Side-chain replacements in a nanobody directed at autophagy-related protein 8

The target was autophagy-related protein 8 from Dictyostelium discoideum: MVHVSSFKNDHPLDKRREVAERIRSKYLDRIPVIVEKAPRSDAPDIDKKKYLVPADITVGKFVYEIRKHMTKVSAEKAIYLFVNNTIPPTAALISQIYERYKDEDGFLYITYSGENTFG

The starting nanobody, numbered sequentially like the target, was: QVQLVESGGGLVQPGGSLRLSCAASGFTFSDHSMTWVRQAPGKGPEWIAVITVLGDTRRTDSTKGRFTISRDNAKNTLYLQMTSLKPEDTALYYCAKPGFGTWDSPPDYRGPGTQVTVSS

All structures and changes in binding were predicted by computation, and none was confirmed by measurement.

In the first trial, Phe100Leu left predicted binding about unchanged relative to the reference, the best design so far and here the starting nanobody. In the binder's CDR3, Phe100 lay against target Tyr51, Val53, Phe62, Glu65 and Ile66. Leucine gave up Tyr51 and Ile66 but reached Pro54, apparently an even exchange on this largely hydrophobic surface. Phenylalanine was retained.

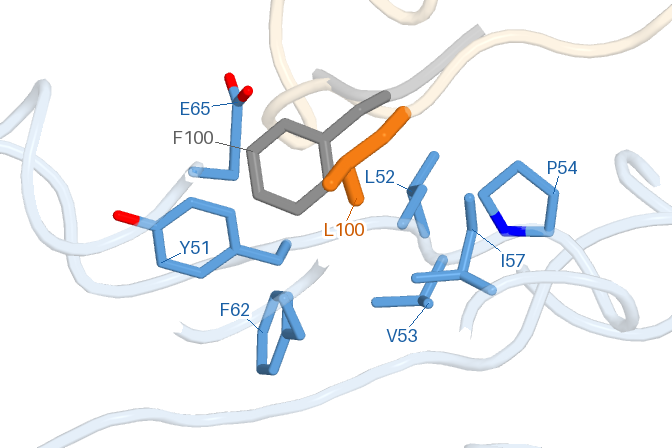
Phe100Leu, with the old side chain gray, the new one orange and target residues, including Val53 and Phe62, blue. Only one of the repeated predictions is pictured each time, with dashes for its possible hydrogen bonds; the text follows the consensus of the predictions, so the two can differ.

For the Pro98Asn variant, predicted affinity declined. Pro98 of CDR3 had rested on target Asp29, and with asparagine the nanobody could not be placed reliably. A polar amide may have suited this spot less than a compact nonpolar ring.

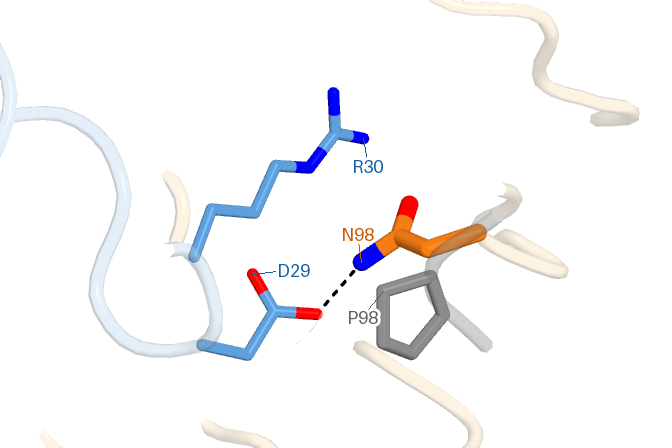
Pro98Asn beside target Asp29 and Arg30.

Against the reference, Val50Ser+Arg58Glu was predicted to be far weaker. In CDR2, Val50 had covered target Leu28 and Asp29, while Arg58 hydrogen-bonded to the Leu28 backbone. Glutamate might have relieved repulsion from nearby target Arg24, but no dependable complex emerged, and the two effects could not be separated.

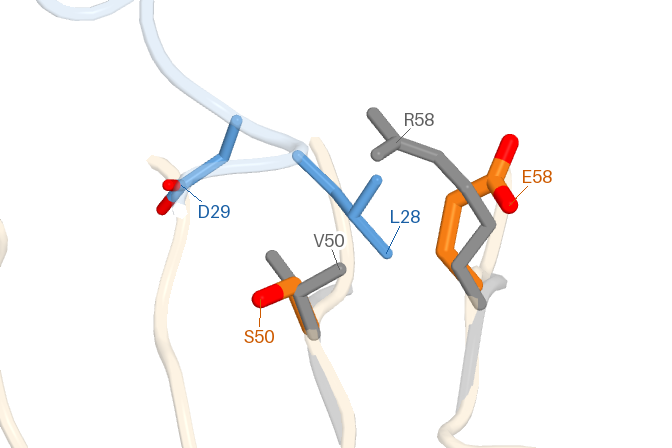
Val50Ser+Arg58Glu near target Leu28 and Asp29, with the old binder superimposed on the new pose.

Ser33Trp+Trp103Phe improved predicted binding and became the reference. In CDR1, serine had contacted only target Asp56, whereas tryptophan spread across Asp29, Ala55 and Asp56 and bonded to Asp56 through its backbone. In CDR3, Phe103 stayed among target Ile23, Lys50, Tyr51, Leu52 and Phe107 and kept the main-chain hydrogen bond with Lys50. It gained Pro32 but lost Phe7, Val19 and a bond to the Tyr51 backbone. The broader CDR1 contact plausibly helped, although neither replacement was tested alone.

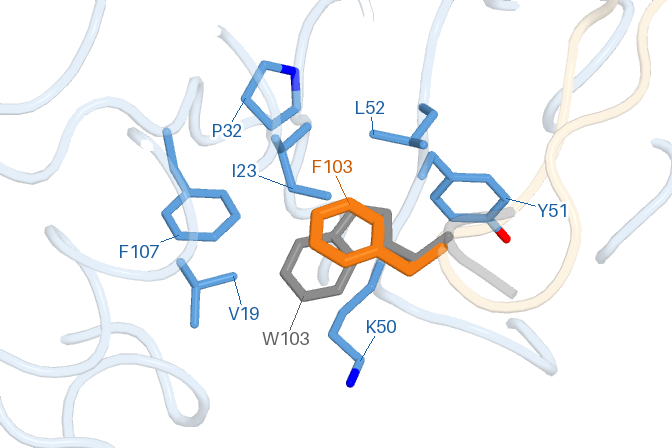
Trp103Phe among target Ile23, Pro32, Leu52 and Phe107.

When Phe100Leu was tried on this new reference, predicted affinity declined. Leucine again fell short of target Ile66. This time binder Phe103 also lost target Pro32, and binder Pro106 lost target Tyr27 and Leu52. The cost of the smaller side chain thus seemed to depend on how the rest of the loop settled.

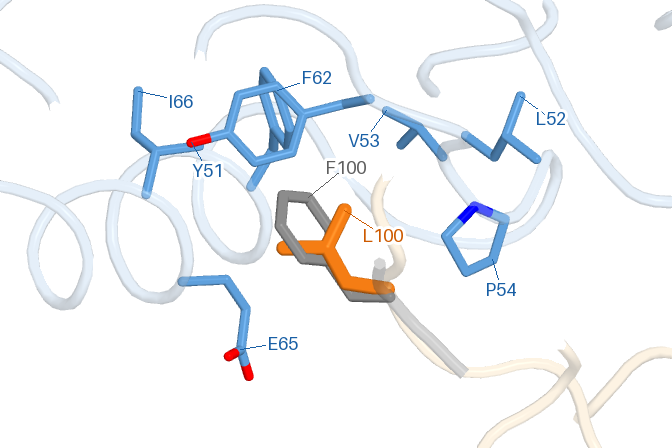
Phe100Leu beside target Tyr51, Phe62 and Ile66.

Compared with the reference, Trp33Arg was computed to bind far more weakly. Arginine might seem a natural partner for target Asp29 and Asp56, yet it yielded no trustworthy binding geometry. A flexible cation apparently could not stand in for a ring lying across these residues and Ala55.

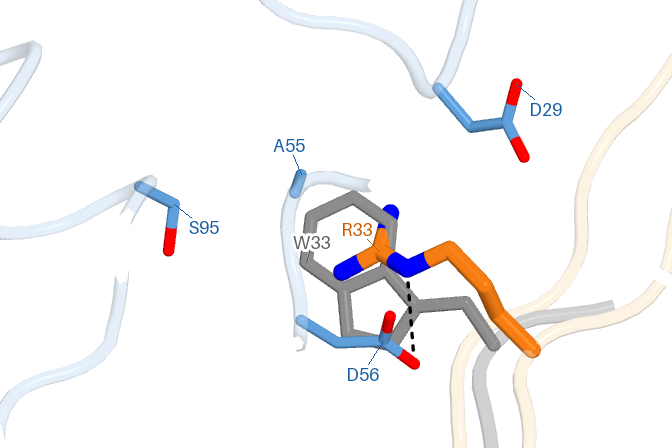
Trp33Arg near target Asp29, Ala55 and Asp56.

Pro107Asp left predicted binding essentially unchanged and was not kept. Both residues hydrogen-bonded to target Arg30 through the CDR3 backbone, which probably explained the tolerance. The added carboxylate formed no salt bridge with that arginine.

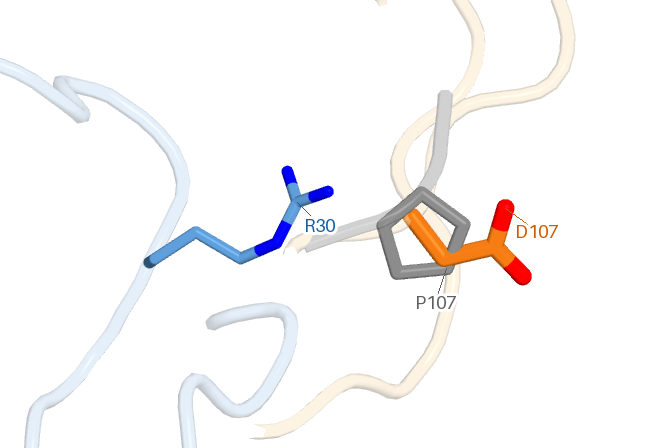
Pro107Asp beside target Arg30.

For the Trp33Ser+Pro98Asn variant, modelled affinity fell steeply. The pair removed the ring covering target Asp29, Ala55 and Asp56 along with the proline that now met Asp29, Arg30 and Pro54. No reliable placement was found, as with Pro98Asn alone earlier, so the loss could not be assigned simply to the missing tryptophan.

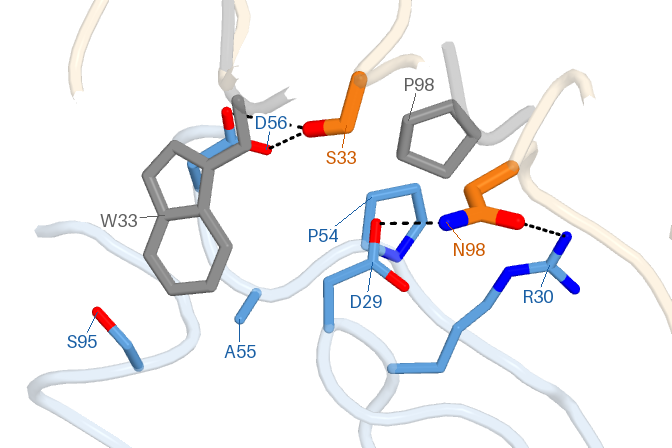
Trp33Ser+Pro98Asn near target Asp29, Arg30, Pro54 and Asp56.

Thr102Ser was predicted to be about equivalent to the reference, which stayed in place. Threonine in CDR3 had leaned on target Lys48 and Tyr51, whereas serine, lacking the methyl group, only grazed them. Contacts were both gained and lost elsewhere and may have balanced out.

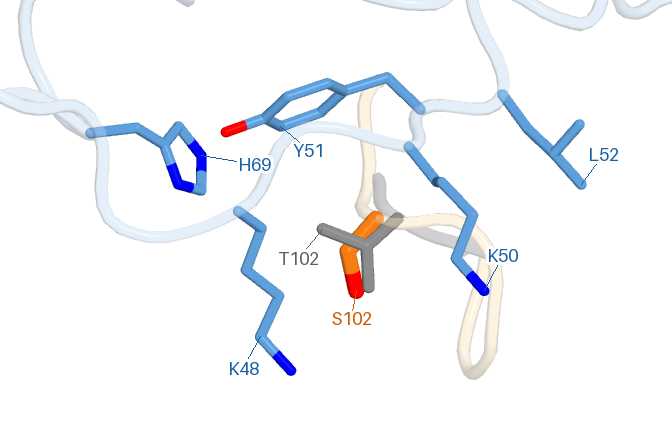
Thr102Ser near target Lys48, Lys50 and Tyr51.

Trp33Arg+Gly101Leu greatly weakened predicted binding. Binder Gly101 had shared a main-chain hydrogen bond with target Leu52, where a bulky side chain might interfere. The complex could not be modelled with confidence, but Trp33Arg alone had done the same, so the trial revealed little about the glycine.

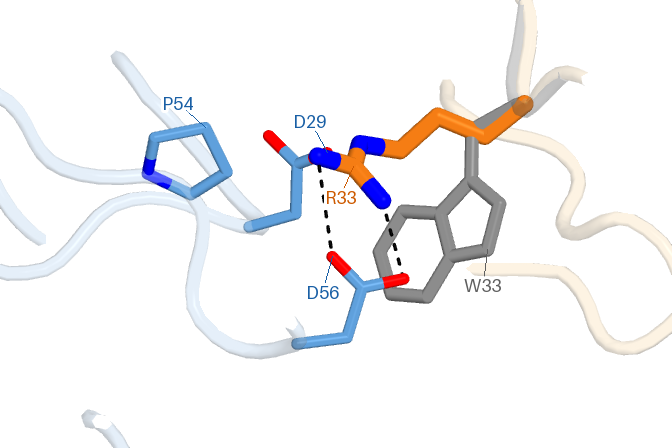
Trp33Arg near target Asp29, Pro54 and Asp56, with the old binder overlaid on the new pose.

For the Trp33Asn+Pro106Tyr variant, computed affinity declined. Asn33 held on to target Asp56 but lost Asp29 and Ala55. In CDR3, Tyr106 gained a hydrogen bond to target Tyr27 while giving up proline's contact with Arg30. Binder Phe100 and Phe103 also lost some packing, so the new bond perhaps failed to offset a generally looser fit.

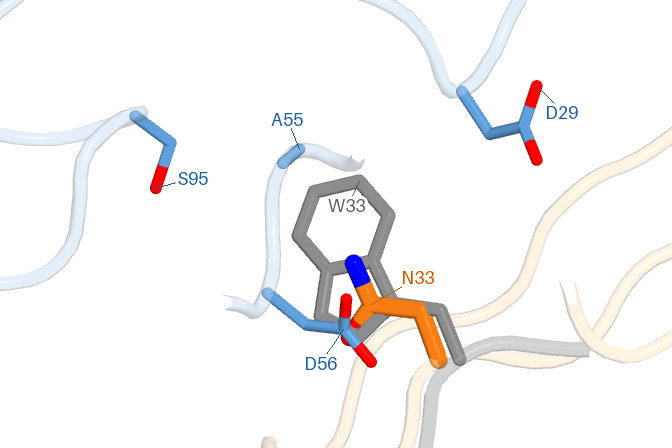
Trp33Asn beside target Asp29, Ala55 and Asp56.

Set against the reference, Trp33Tyr was roughly equivalent in predicted binding. Tyrosine reproduced the packing against target Asp29, Ala55 and Asp56 and the backbone bond to Asp56. This suggested that an aromatic face mattered more than the indole itself. Tryptophan was retained.

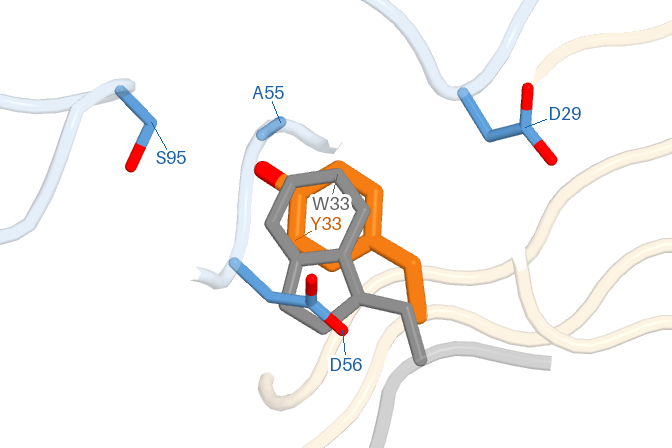
Trp33Tyr beside target Asp29, Ala55, Asp56 and Ser95.

Phe100Lys weakened predicted binding relative to the reference. Lysine left the hydrophobic patch around target Val53, Phe62 and Ile66 and lay near the like charge of target Lys61. The nanobody shifted, and its Trp33 parted from target Asp29 and Asp56. Lost burial and repulsion probably both contributed.

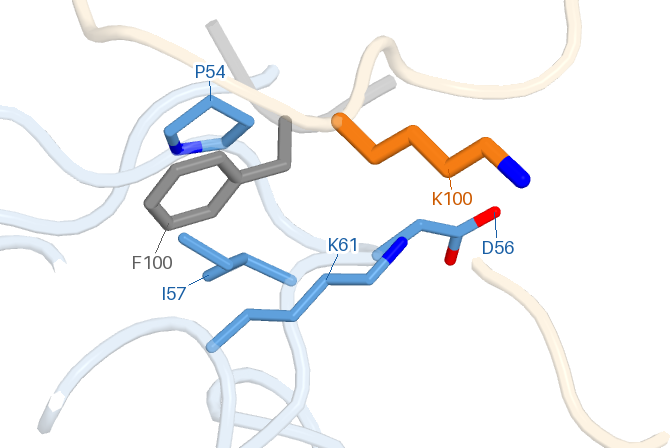
Phe100Lys near target Pro54, Ile57 and Lys61, with the old binder superimposed on the new pose.

For the His32Ser variant, expected affinity slipped slightly. This CDR1 histidine had only brushed target Asp56, and serine formed a hydrogen bond to it, but neighbouring Trp33 lost its contact with target Asp29. A surface hydrogen bond competes with water and may have been worth less than that packing.

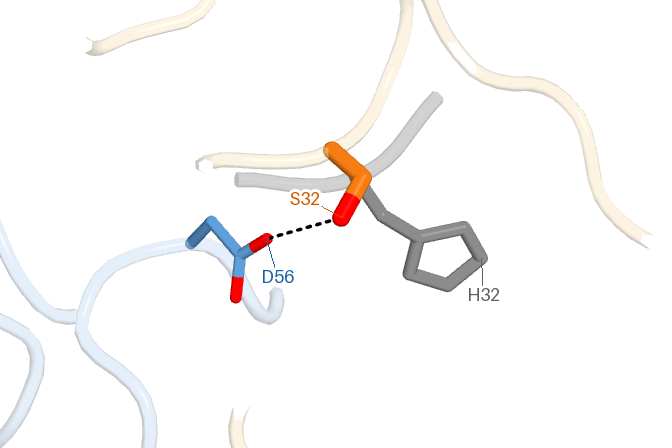
His32Ser beside target Asp56.

Relative to the reference, Pro106Glu was predicted to be far weaker. Proline had nestled against target Tyr27, Arg30 and Leu52, and glutamate gave no credible arrangement of the complex. It may have brought charge onto a partly nonpolar surface while removing a restraint on the loop.

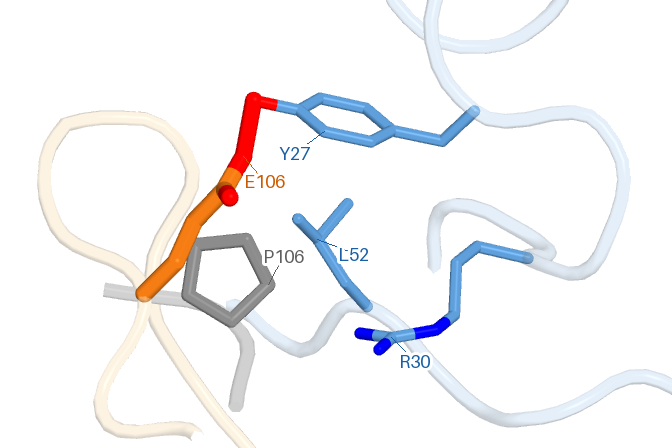
Pro106Glu among target Tyr27, Arg30 and Leu52.

Pro98Ala improved predicted binding and was carried forward. Alanine kept target Arg30 and Pro54 but no longer met Asp29, while binder Thr35 exchanged its hydrogen bond to Asp29 for packing. These contacts did not readily explain the gain. Together with the asparagine result, it suggested a preference for a small nonpolar residue.

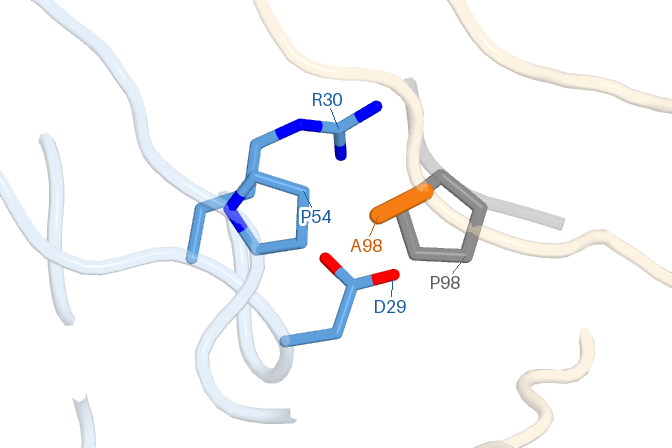
Pro98Ala near target Asp29, Arg30 and Pro54.

For the Pro107Lys+Asp108Glu variant, predicted affinity rose greatly, and both replacements entered the reference. Lys107 preserved the backbone bond to target Arg30. Binder Asp108 had formed a salt bridge with Arg30 while lying close to the negative charge of target Asp29, and the longer glutamate kept the bridge without that close approach. Relief of repulsion was a plausible cause, although a contribution from lysine could not be excluded.

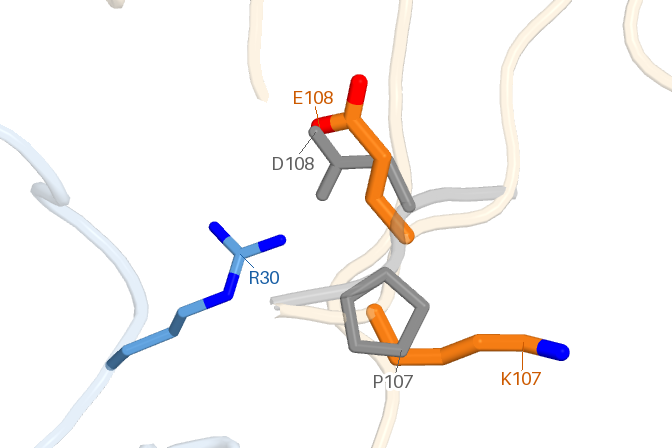
Pro107Lys+Asp108Glu beside target Arg30.

Against that reference, Gly99Leu was predicted to be stronger and was adopted. Like glycine, leucine only skimmed target Arg30, Leu52 and Pro54, so its own contacts did not account for the result. Binder Arg58 regained a hydrogen bond to the backbone of target Leu28, and replacing glycine may also have stiffened CDR3.

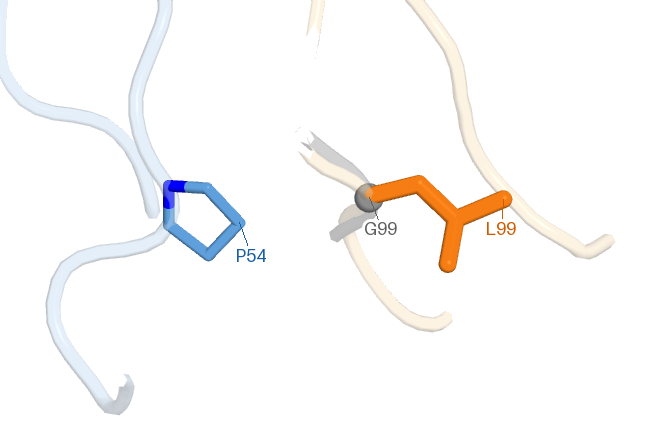
Gly99Leu beside target Pro54.

The best design carried Ser33Trp+Pro98Ala+Gly99Leu+Trp103Phe+Pro107Lys+Asp108Glu. Its interface was modelled with confidence, and it was predicted to bind far better than the starting nanobody.

Its sequence was: QVQLVESGGGLVQPGGSLRLSCAASGFTFSDHWMTWVRQAPGKGPEWIAVITVLGDTRRTDSTKGRFTISRDNAKNTLYLQMTSLKPEDTALYYCAKALFGTFDSPKEYRGPGTQVTVSS

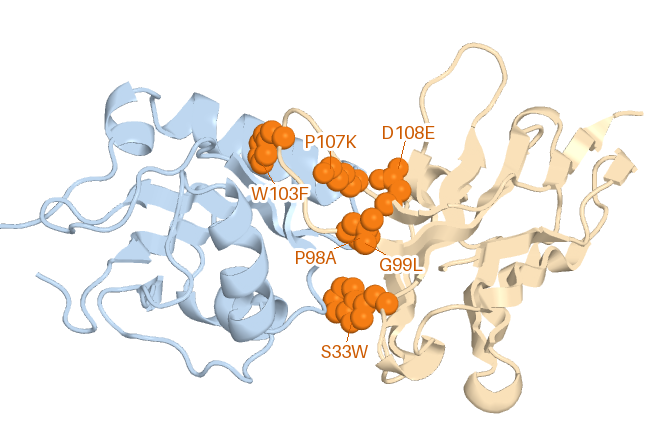
The whole final complex, with the target pale blue, the binder pale orange and side chains that differ from the start as orange spheres.

Overall, the predictions favored a CDR3 that bonded main chain to main chain with target Leu52 and Lys50, through Gly101 and Phe103, and covered two hydrophobic sites with aromatic rings. Binder Phe100 occupied the site around target Val53, Phe62 and Ile66, and binder Phe103 the one around target Ile23, Pro32 and Phe107. They also favored tryptophan or tyrosine at binder position 33, over target Asp29, Ala55 and Asp56, with alanine at binder position 98, leucine at 99 and proline retained at 106. Binder acids met target bases, Asp104 with Lys48 and Glu108 with Arg30, the glutamate being favored in company with Lys107.

The predictions disfavored arginine at binder position 33, asparagine at 98, lysine at 100, glutamate at 106 and the combination Val50Ser+Arg58Glu. Charge fared poorly where it replaced a ring packed against the target, even when an opposite charge lay nearby.